Interviewer: The target is a DUF6314 family protein from Rhodobacterales: MEMSPGAGPRLPQALLDFAGTWKFSRKIHDRLSHQVISVDGTARLEPDAEGLGYSEESVMHLADHAPMHGTRRYLWRHDGAEVAVYFADGAPFHRFALGQATPEAAHWCDPDSYAVTYDFADWPVWRTTWTVTGPRKDYLMETLLARAG

The starting nanobody, numbered sequentially like the target, is: EVQLVESGGGLVQPGGSLRLSCAASGRNVSKYAMAWFRQAPGQEREFVAGISADGGSTLYADSVRGRFTNSRDNSKNTLYLQMNSLRAEDTAVYYCAAEKILNDEVYLAIFNPDYWGQGTLVTVSS

Here is the predicted structure of the unmutated complex.
């Protein structure tokens, strides 16, 4: 029996464990342009009729550019032991397993390959890492998320 | 072969509003991120606003945030830029652009769009 303090689950067990407001930092390492883009922001996962709506607001910093302000939206849905993530128009994006420390997923958008690793080992601090490769794409996107407040 | 045609430019007083449209033809652009750029006389072309193919992700230059709204209607293959609280420094030729990218790549759309429109002039002057 493990003797660690804080004995509750250290991994998300259900979709609703993600609910709430998250501060995040993100780095995009674009190997084609040799630039690193820094993004800071807030993500919200809020209940809707069928699961959680994902939204984020952010500020993007790129060398030699004024800051830019971004938003992103997805739909998160539970499906058995997985979270299914959809684009805002309802098209499928990817799925990842609950109850695992580092679940992985992939998305094929011909001719580009998108691979993601979720890392919940320090839950409720978590990260995502996207690796995107294709004829005109080669970048790594890392996001670190922690509860706001 | 995406063809983009901007419209809606004109003369407007400071504090006024204007709505630009960008009609796409030749190919269904519902799978493209779309963006607005602008170029004032003697300046380099600069990014203004971008929107993902599904409309779920946006990016705005700091100078226009809170005043401009980018939107799209994929059933009409049309991109819109609603410009409110216009200022003299918004005077420029505004260009529509398109690039085939995924949603989370709106951050990268500012570098190398595949298709450009011919531009529409916006003049903000008293």
């Amino acid at each position: 029996m493990e003797m660690s303090p804080g004995a509750g689950p250290r991994l998300p067990q259900a979709l609703l464990d993600f609910a709430g407001t998250w501060k995040f930092s993100r780095k995009i390492h674009d190997r084609l342009s040799h630039q690193v883009i820094s993004v800071d922001g807030t993500a919200r996962l809020e209940p809707d009729a069928e699961g959680l709506g994902y939204s984020e607001e952010s500020v993007m910093h790129l060398a030699d550019h004024a800051p830019m302000h971004g938003t992103r939206r997805y739909l998160w849905r539970h499906d058995g032991a997985e979270v299914a993530v959809y684009f805002a128009d309802g098209a499928p994006f990817h799925r990842f397993a609950l109850g695992q420390a580092t679940p992985e997923a992939a998305h094929w958008c011909d001719p580009d390959s998108y691979a993601v690793t979720y890392d919940f080992a320090d839950w409720p601090v978590w990260r995502t890492t996207w690796t995107v490769t294709g004829p005109r794409k080669d970048y790594l996107m890392e996001t670190l998320l922690a509860r706001a407040g | 072969e995406v063809q983009l045609v901007e419209s809606g430019g004109g003369l407007v007083q400071p504090g006024g509003s204007l709505r630009l449209s960008c009609a796409a033809s030749g190919r269904n652009v519902s799978k493209y991120a779309m963006a607005w750029f602008r170029q004032a006389p003697g300046q380099e072309r600069e990014f203004v606003a971008g929107i993902s193919a599904d409309g779920g992700s946006t990016l705005y230059a700091d100078s226009v945030r809170g005043r401009f709204t980018n939107s799209r209607d994929n059933s009409k293959n049309t991109l819109y830029l609603q410009m409110n609280s216009l200022r003299a420094e918004d005077t420029a030729v505004y260009y529509c652009a398109a690039e085939k990218i995924l949603n989370d790549e709106v951050y990268l759309a500012i570098f190398n769009p595949d298709y450009w429109g011919q531009g529409t002039l916006v003049t903000v002057s008293s």

Designer: All structures and binding effects here are computed, not measured.

Interviewer: The first step makes S57P in CDR2 and Y107R, L108I and F111W in CDR3. On the target, S57 touches R72, L108 touches Y139, and F111 meets Q35, I37 and L62. Y107 hydrogen-bonds to target R26 and E56 and rests against I28, V39 and M60. I can only afford improvements. Does this qualify?

Designer: It doesn't; predicted binding drops sharply. No reliable pose emerges, so the cause is unclear.

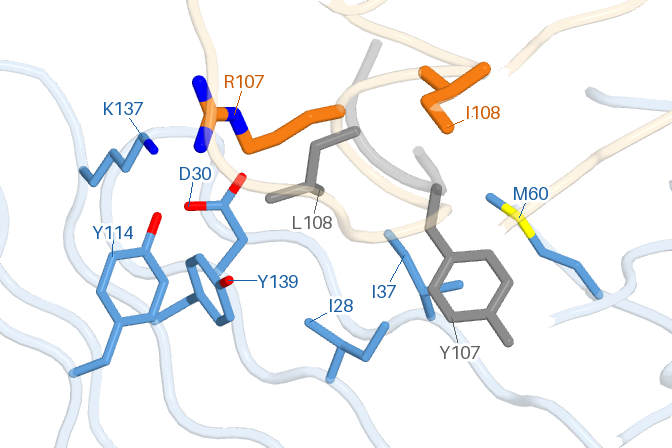
Y107R and L108I overlaid on the earlier pose near target I28, M60 and Y139, with old side chains gray, new ones orange and target residues blue. Only one of the repeated predictions is pictured each time, with dashes for its possible hydrogen bonds; only those that persist from model to model count as bonds in the text.

Interviewer: Next come G55R, T58P, L102I and E105L. G55 grazes target R73, T58 hydrogen-bonds to T71, and L102 nestles among F87, F93, C109 and Y114. E105 forms a salt bridge with target K137 and hydrogen bonds with Y114 and Y139. Does this at least match the reference, our best design so far?

Designer: No, it is predicted to fall far short. R55 pairs with target D89, but the pose shifts and L105 holds nothing steadily. Losing the glutamate's polar network plausibly contributes.

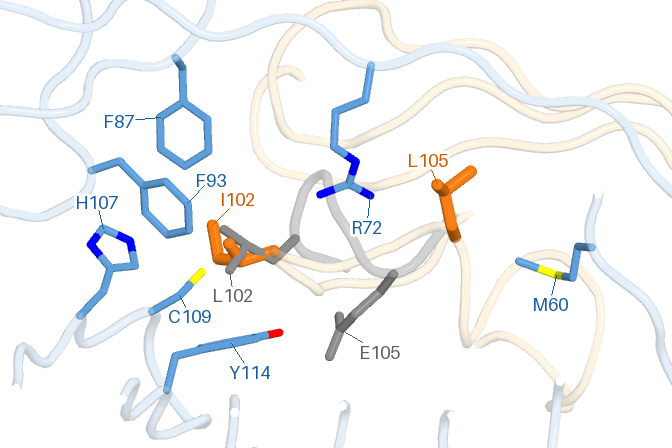
L102I and E105L near target F87, F93 and Y114.

Interviewer: L102T alters the leucine in that aromatic cluster, and F111Y the ring beside target Q35, I37 and L62. Is this a gain?

Designer: No, predicted binding is about neutral. T102 gives up target F87 and F93 but adds a backbone hydrogen bond to Y114, perhaps compensating. Y111 only brushes the target. The reference stays.

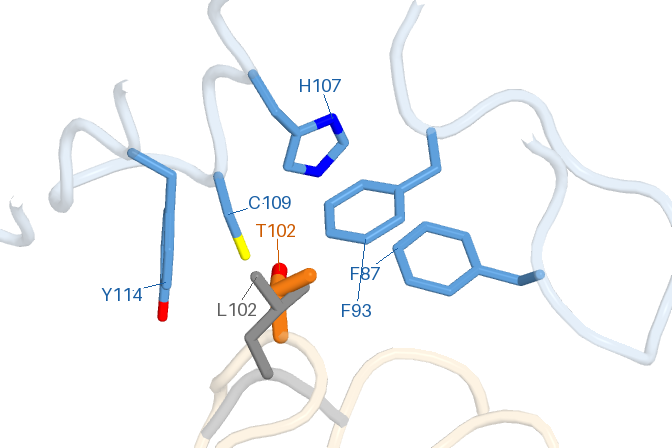
L102T near target C109 and Y114.

Interviewer: Now D54F, G56D, L59Y and L108F. D54 hydrogen-bonds to the backbone of target A88, near the like-charged D89. G56 pairs backbones with target R73, L59 lies on M60 and M68, and L108 on Y139. Is this worth the budget?

Designer: No, modelled binding falls steeply. F54 reaches target F87 but loses the A88 bond, and Y59 leaves M68. Either loss could outweigh removing the charge repulsion.

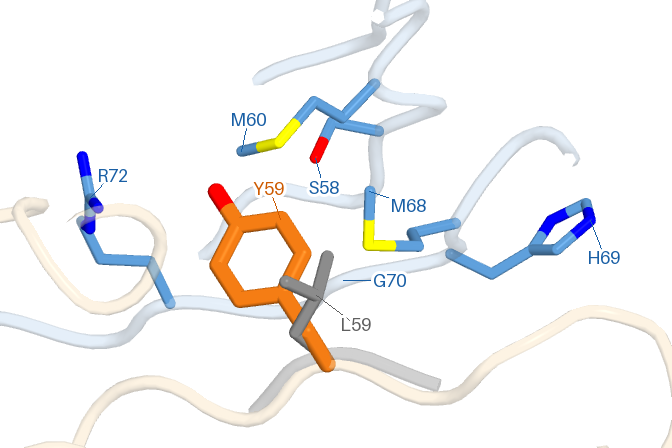
L59Y near target M60, M68 and G70.

Interviewer: E99K changes a CDR3 residue with no steady target contact. Y107H replaces the tyrosine bonded to target R26 and E56. Does the pair clear the bar?

Designer: Yes, it is predicted to surpass the reference and replaces it. Binder H107 keeps target I28 and M60 without those hydrogen bonds, K99 makes no steady contact, and binder D104 gains R72 and Y74. A smaller ring may let the loop settle better, though the charge reversal could matter too.

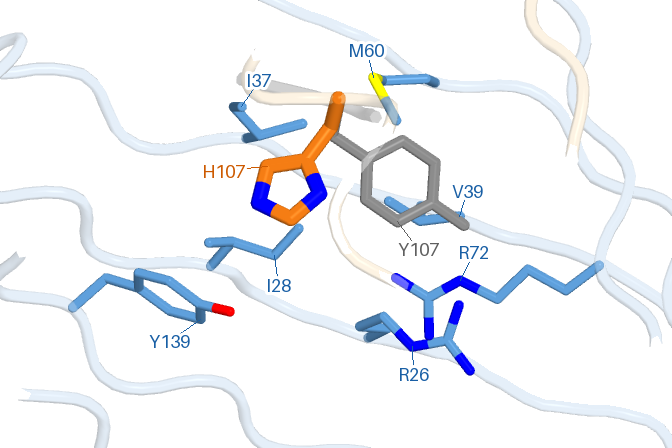
Y107H near target R26, I28 and M60.

Interviewer: Take D54K, G56L, H107Y and F111V. Binder D54 and G56 hold the backbone at target A88 and R73, binder H107 touches I28 and M60, and F111 now rests on L62. Does this gain binding?

Designer: No, the predicted loss is large. K54 pairs with target D89 and Y107 regains R26, but the bonds to A88 and R73 vanish. Those may matter more than matching charges.

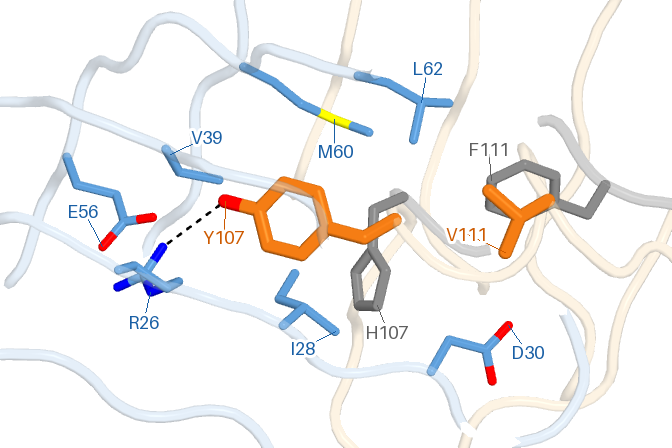
H107Y and F111V near target R26, I28 and L62.

Interviewer: I101V trims a CDR3 residue grazing target K137. D104N neutralizes one whose backbone bonds to target R72 and which touches Y74 and F93. Does this qualify as an improvement?

Designer: It doesn't; computed binding is essentially flat. V101 still grazes K137, while N104 keeps R72 but leaves the aromatics, suggesting those contacts are dispensable.

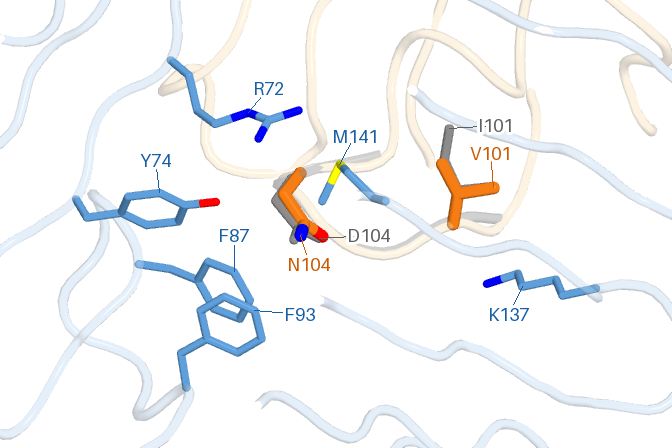
D104N and I101V near target R72, Y74 and K137.

Interviewer: D104N returns with M34L in CDR1, S57T and P113V. M34 and P113 lack steady target contacts, and S57 skims target T71, R72 and R73. Is this at least as good as the reference?

Designer: Yes, it is predicted to be better, and all four carry forward. N104 holds target R72, T57 remains peripheral, L34 and V113 make no steady contact, and binder L108 gains K137. The contacts hardly explain the gain; loop shape might.

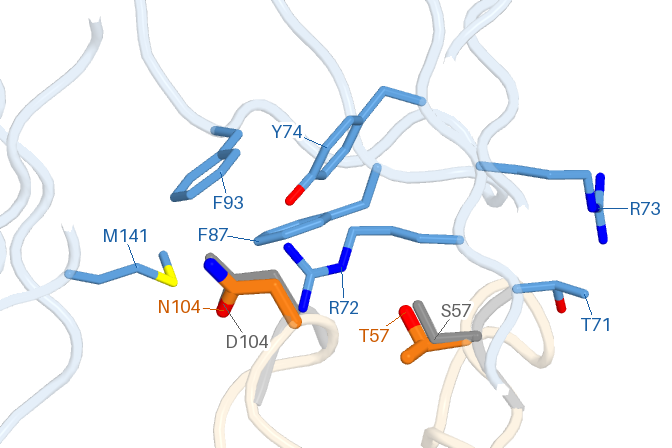
D104N and S57T near target T71, R72 and R73.

Interviewer: L59A shortens the leucine on target M60 and M68, and E105P replaces the glutamate linking Y114, K137 and Y139. Should I count this as a gain?

Designer: No, expect a heavy loss. A59 scarcely reaches the target and P105 has no stable partner, so a hydrophobic and a polar anchor probably fail together.

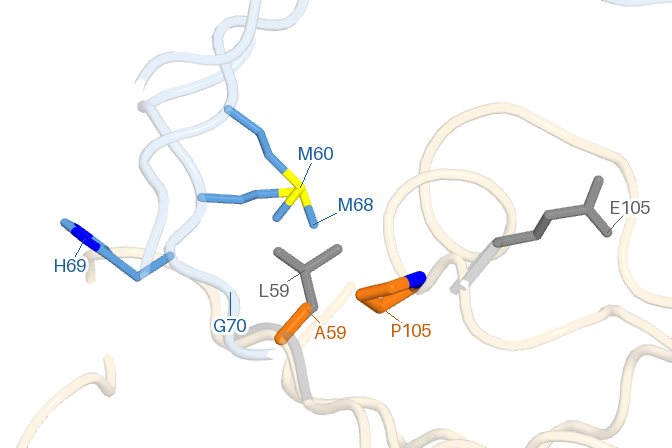
E105P and L59A with target M60 and M68, the old binder overlaid on the new pose.

Interviewer: Consider D54Q, G55S, N104Y and L108V. On the target, the old residues meet A88 and D89, R73, R72, and K137, respectively. Do these earn a place in my budget?

Designer: They don't; predicted binding is far lower. The bonds to target A88 and R72 disappear. Y104 moves onto target F87, F93 and Y114 while binder L102 loses the latter two, suggesting competition for space.

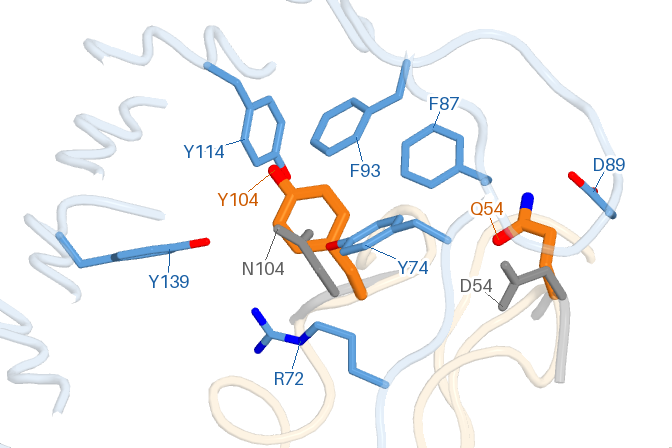
N104Y and D54Q near target F87, D89, F93 and Y114.

Interviewer: T57S and N104D restore two original residues, where T57 skims target T71 and R72, and N104 holds R72. Does this match the reference?

Designer: No, it falls short in the prediction, although D104 hydrogen-bonds to target Y74 and binder T58 regains a bond to T71. Since D104N looked neutral alongside I101V, threonine 57 may be the useful residue, but neither change is isolated.

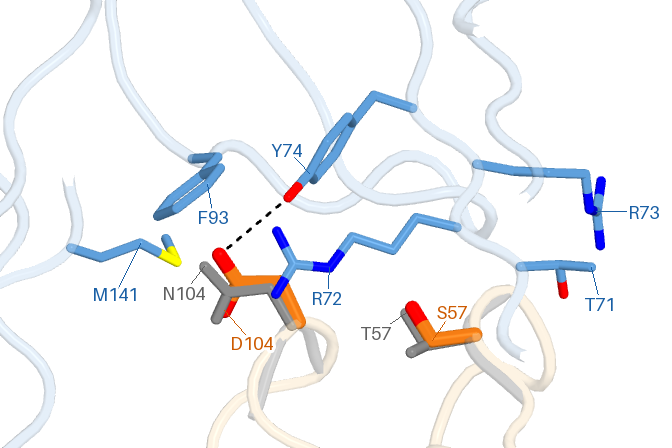
N104D and T57S near target T71, R72 and Y74.

Interviewer: Now T57I, L102F, L108M and I110F. T57 borders target R72, L102 fills the aromatic cluster, L108 touches K137, and CDR3's I110 meets H65 and M68. Is binding gained?

Designer: No, modelled binding is much weaker. F102 keeps the leucine's partners, M108 moves to target D30, and F110 loses H65. The added bulk may fit poorly, though the contacts identify no clear culprit.

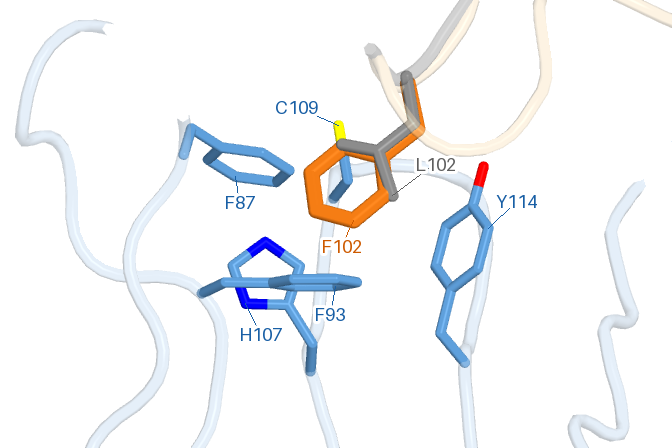
L102F among target F87, F93, H107, C109 and Y114.

Interviewer: G56E changes the glycine paired with target R73's backbone, and E105V the glutamate bridging to K137. Is this one to fund?

Designer: No, predicted binding drops a long way. E56 forms a salt bridge with R73, but the backbone bond goes, V105 hardly touches anything, and the pose shifts. The new charge pair seems a poor trade.

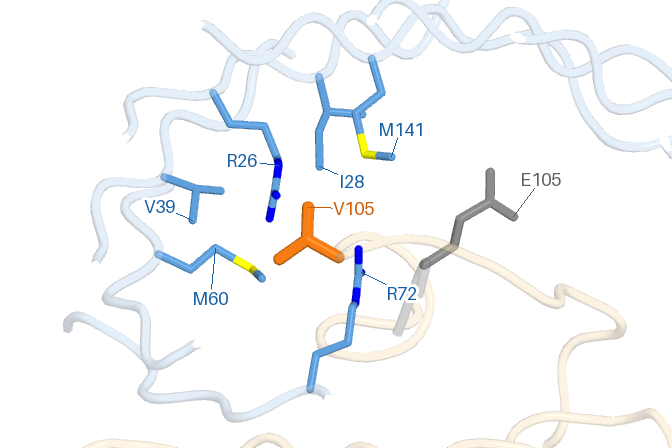
E105V near target R72 and M141, the old binder overlaid on the new pose.

Interviewer: What about D54R, G56D, E105S and I110A? The old residues hold target A88, R73, the K137 patch, and H65 with M68, respectively. Does this reach the bar?

Designer: No, it is computed to land far below. R54 pairs with target D89 and D56 keeps the R73 bond, but S105 and A110 are probably too short to maintain CDR3's grip, and the pose moves.

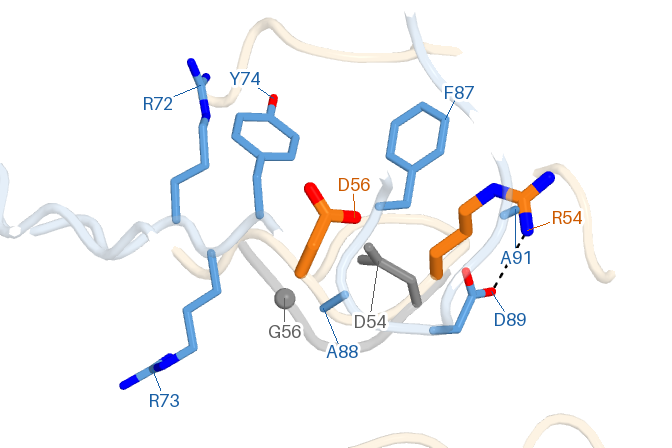
D54R and G56D near target R73, F87 and D89.

Interviewer: Next are T58N, L59H, N104K and H107K. T58 bonds to target T71, L59 covers M60 and M68, N104 holds R72, and binder H107 touches I28 and M60. Is this a gain?

Designer: No, a large loss is predicted, with no trustworthy pose. Polar or charged groups may suit the hydrophobic patch around target M60 poorly.

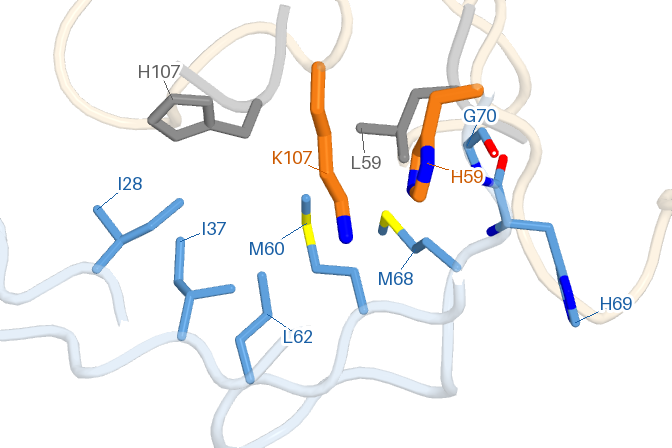
H107K and L59H overlaid on the earlier pose near target I28, M60 and M68.

Interviewer: G55I enlarges the glycine grazing target R73, and F111I replaces the ring on Q35 and I37. Does this qualify for the budget?

Designer: It doesn't; predicted binding goes down. I55 still only grazes R73, and I111 shifts to target S33. Lost packing may contribute, though Y111 was tolerated earlier with little contact.

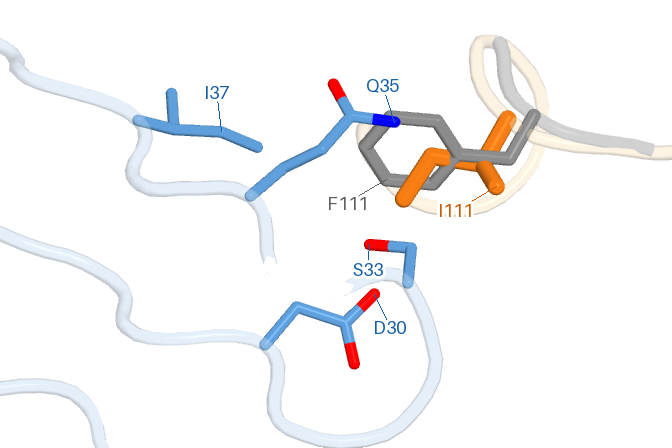
F111I near target S33, Q35 and I37.

Interviewer: E105R reverses the charge facing target K137, and F111V shrinks the residue on Q35 and I37. Does this equal the reference?

Designer: No, it is predicted to fall well short. R105 turns to target F87 and D89, and V111 has no steady contact. Repulsion from K137 plausibly drives the arginine away.

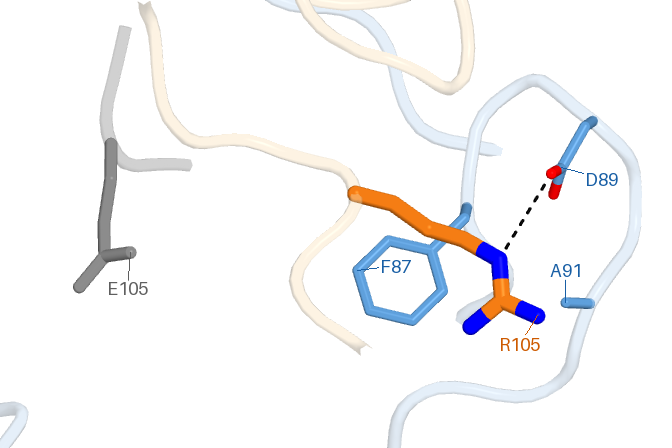
E105R near target F87 and D89, the old binder overlaid on the new pose.

Interviewer: Which design is best overall?

Designer: The one carrying M34L, S57T, E99K, D104N, Y107H and P113V, with a confidently modelled interface and far better predicted binding than the start.

Its sequence is: EVQLVESGGGLVQPGGSLRLSCAASGRNVSKYALAWFRQAPGQEREFVAGISADGGTTLYADSVRGRFTNSRDNSKNTLYLQMNSLRAEDTAVYYCAAKKILNNEVHLAIFNVDYWGQGTLVTVSS

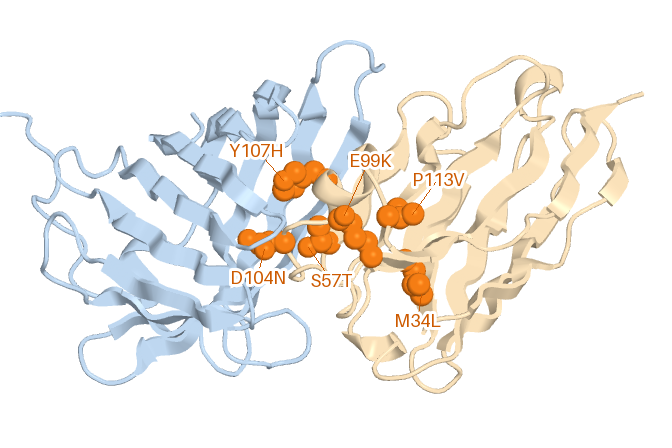
The final complex, target pale blue and binder pale orange, with changed side chains as orange spheres.

Interviewer: What does this target want from a binder?

Designer: The predictions favor backbone pairing from binder G56, T58, Y60 and D62 along target P67 to R73, with D54 bonding to A88. They favor hydrophobic binder residues F47, L59 and I110 around target M68, and L102 in the aromatic cluster, though threonine there appears tolerable. The best design also places a compact histidine at 107 against target I28 and M60, and a phenylalanine at 111 against I37.

Binder E105 supplies the acid for target K137, Y114 and Y139. Every variant replacing it, D54, G56 or L59 fares far worse in prediction, though always with other changes. The predictions argue against trading these contacts for new salt bridges, crowding the aromatic cluster, or putting lysine or arginine at binder position 107.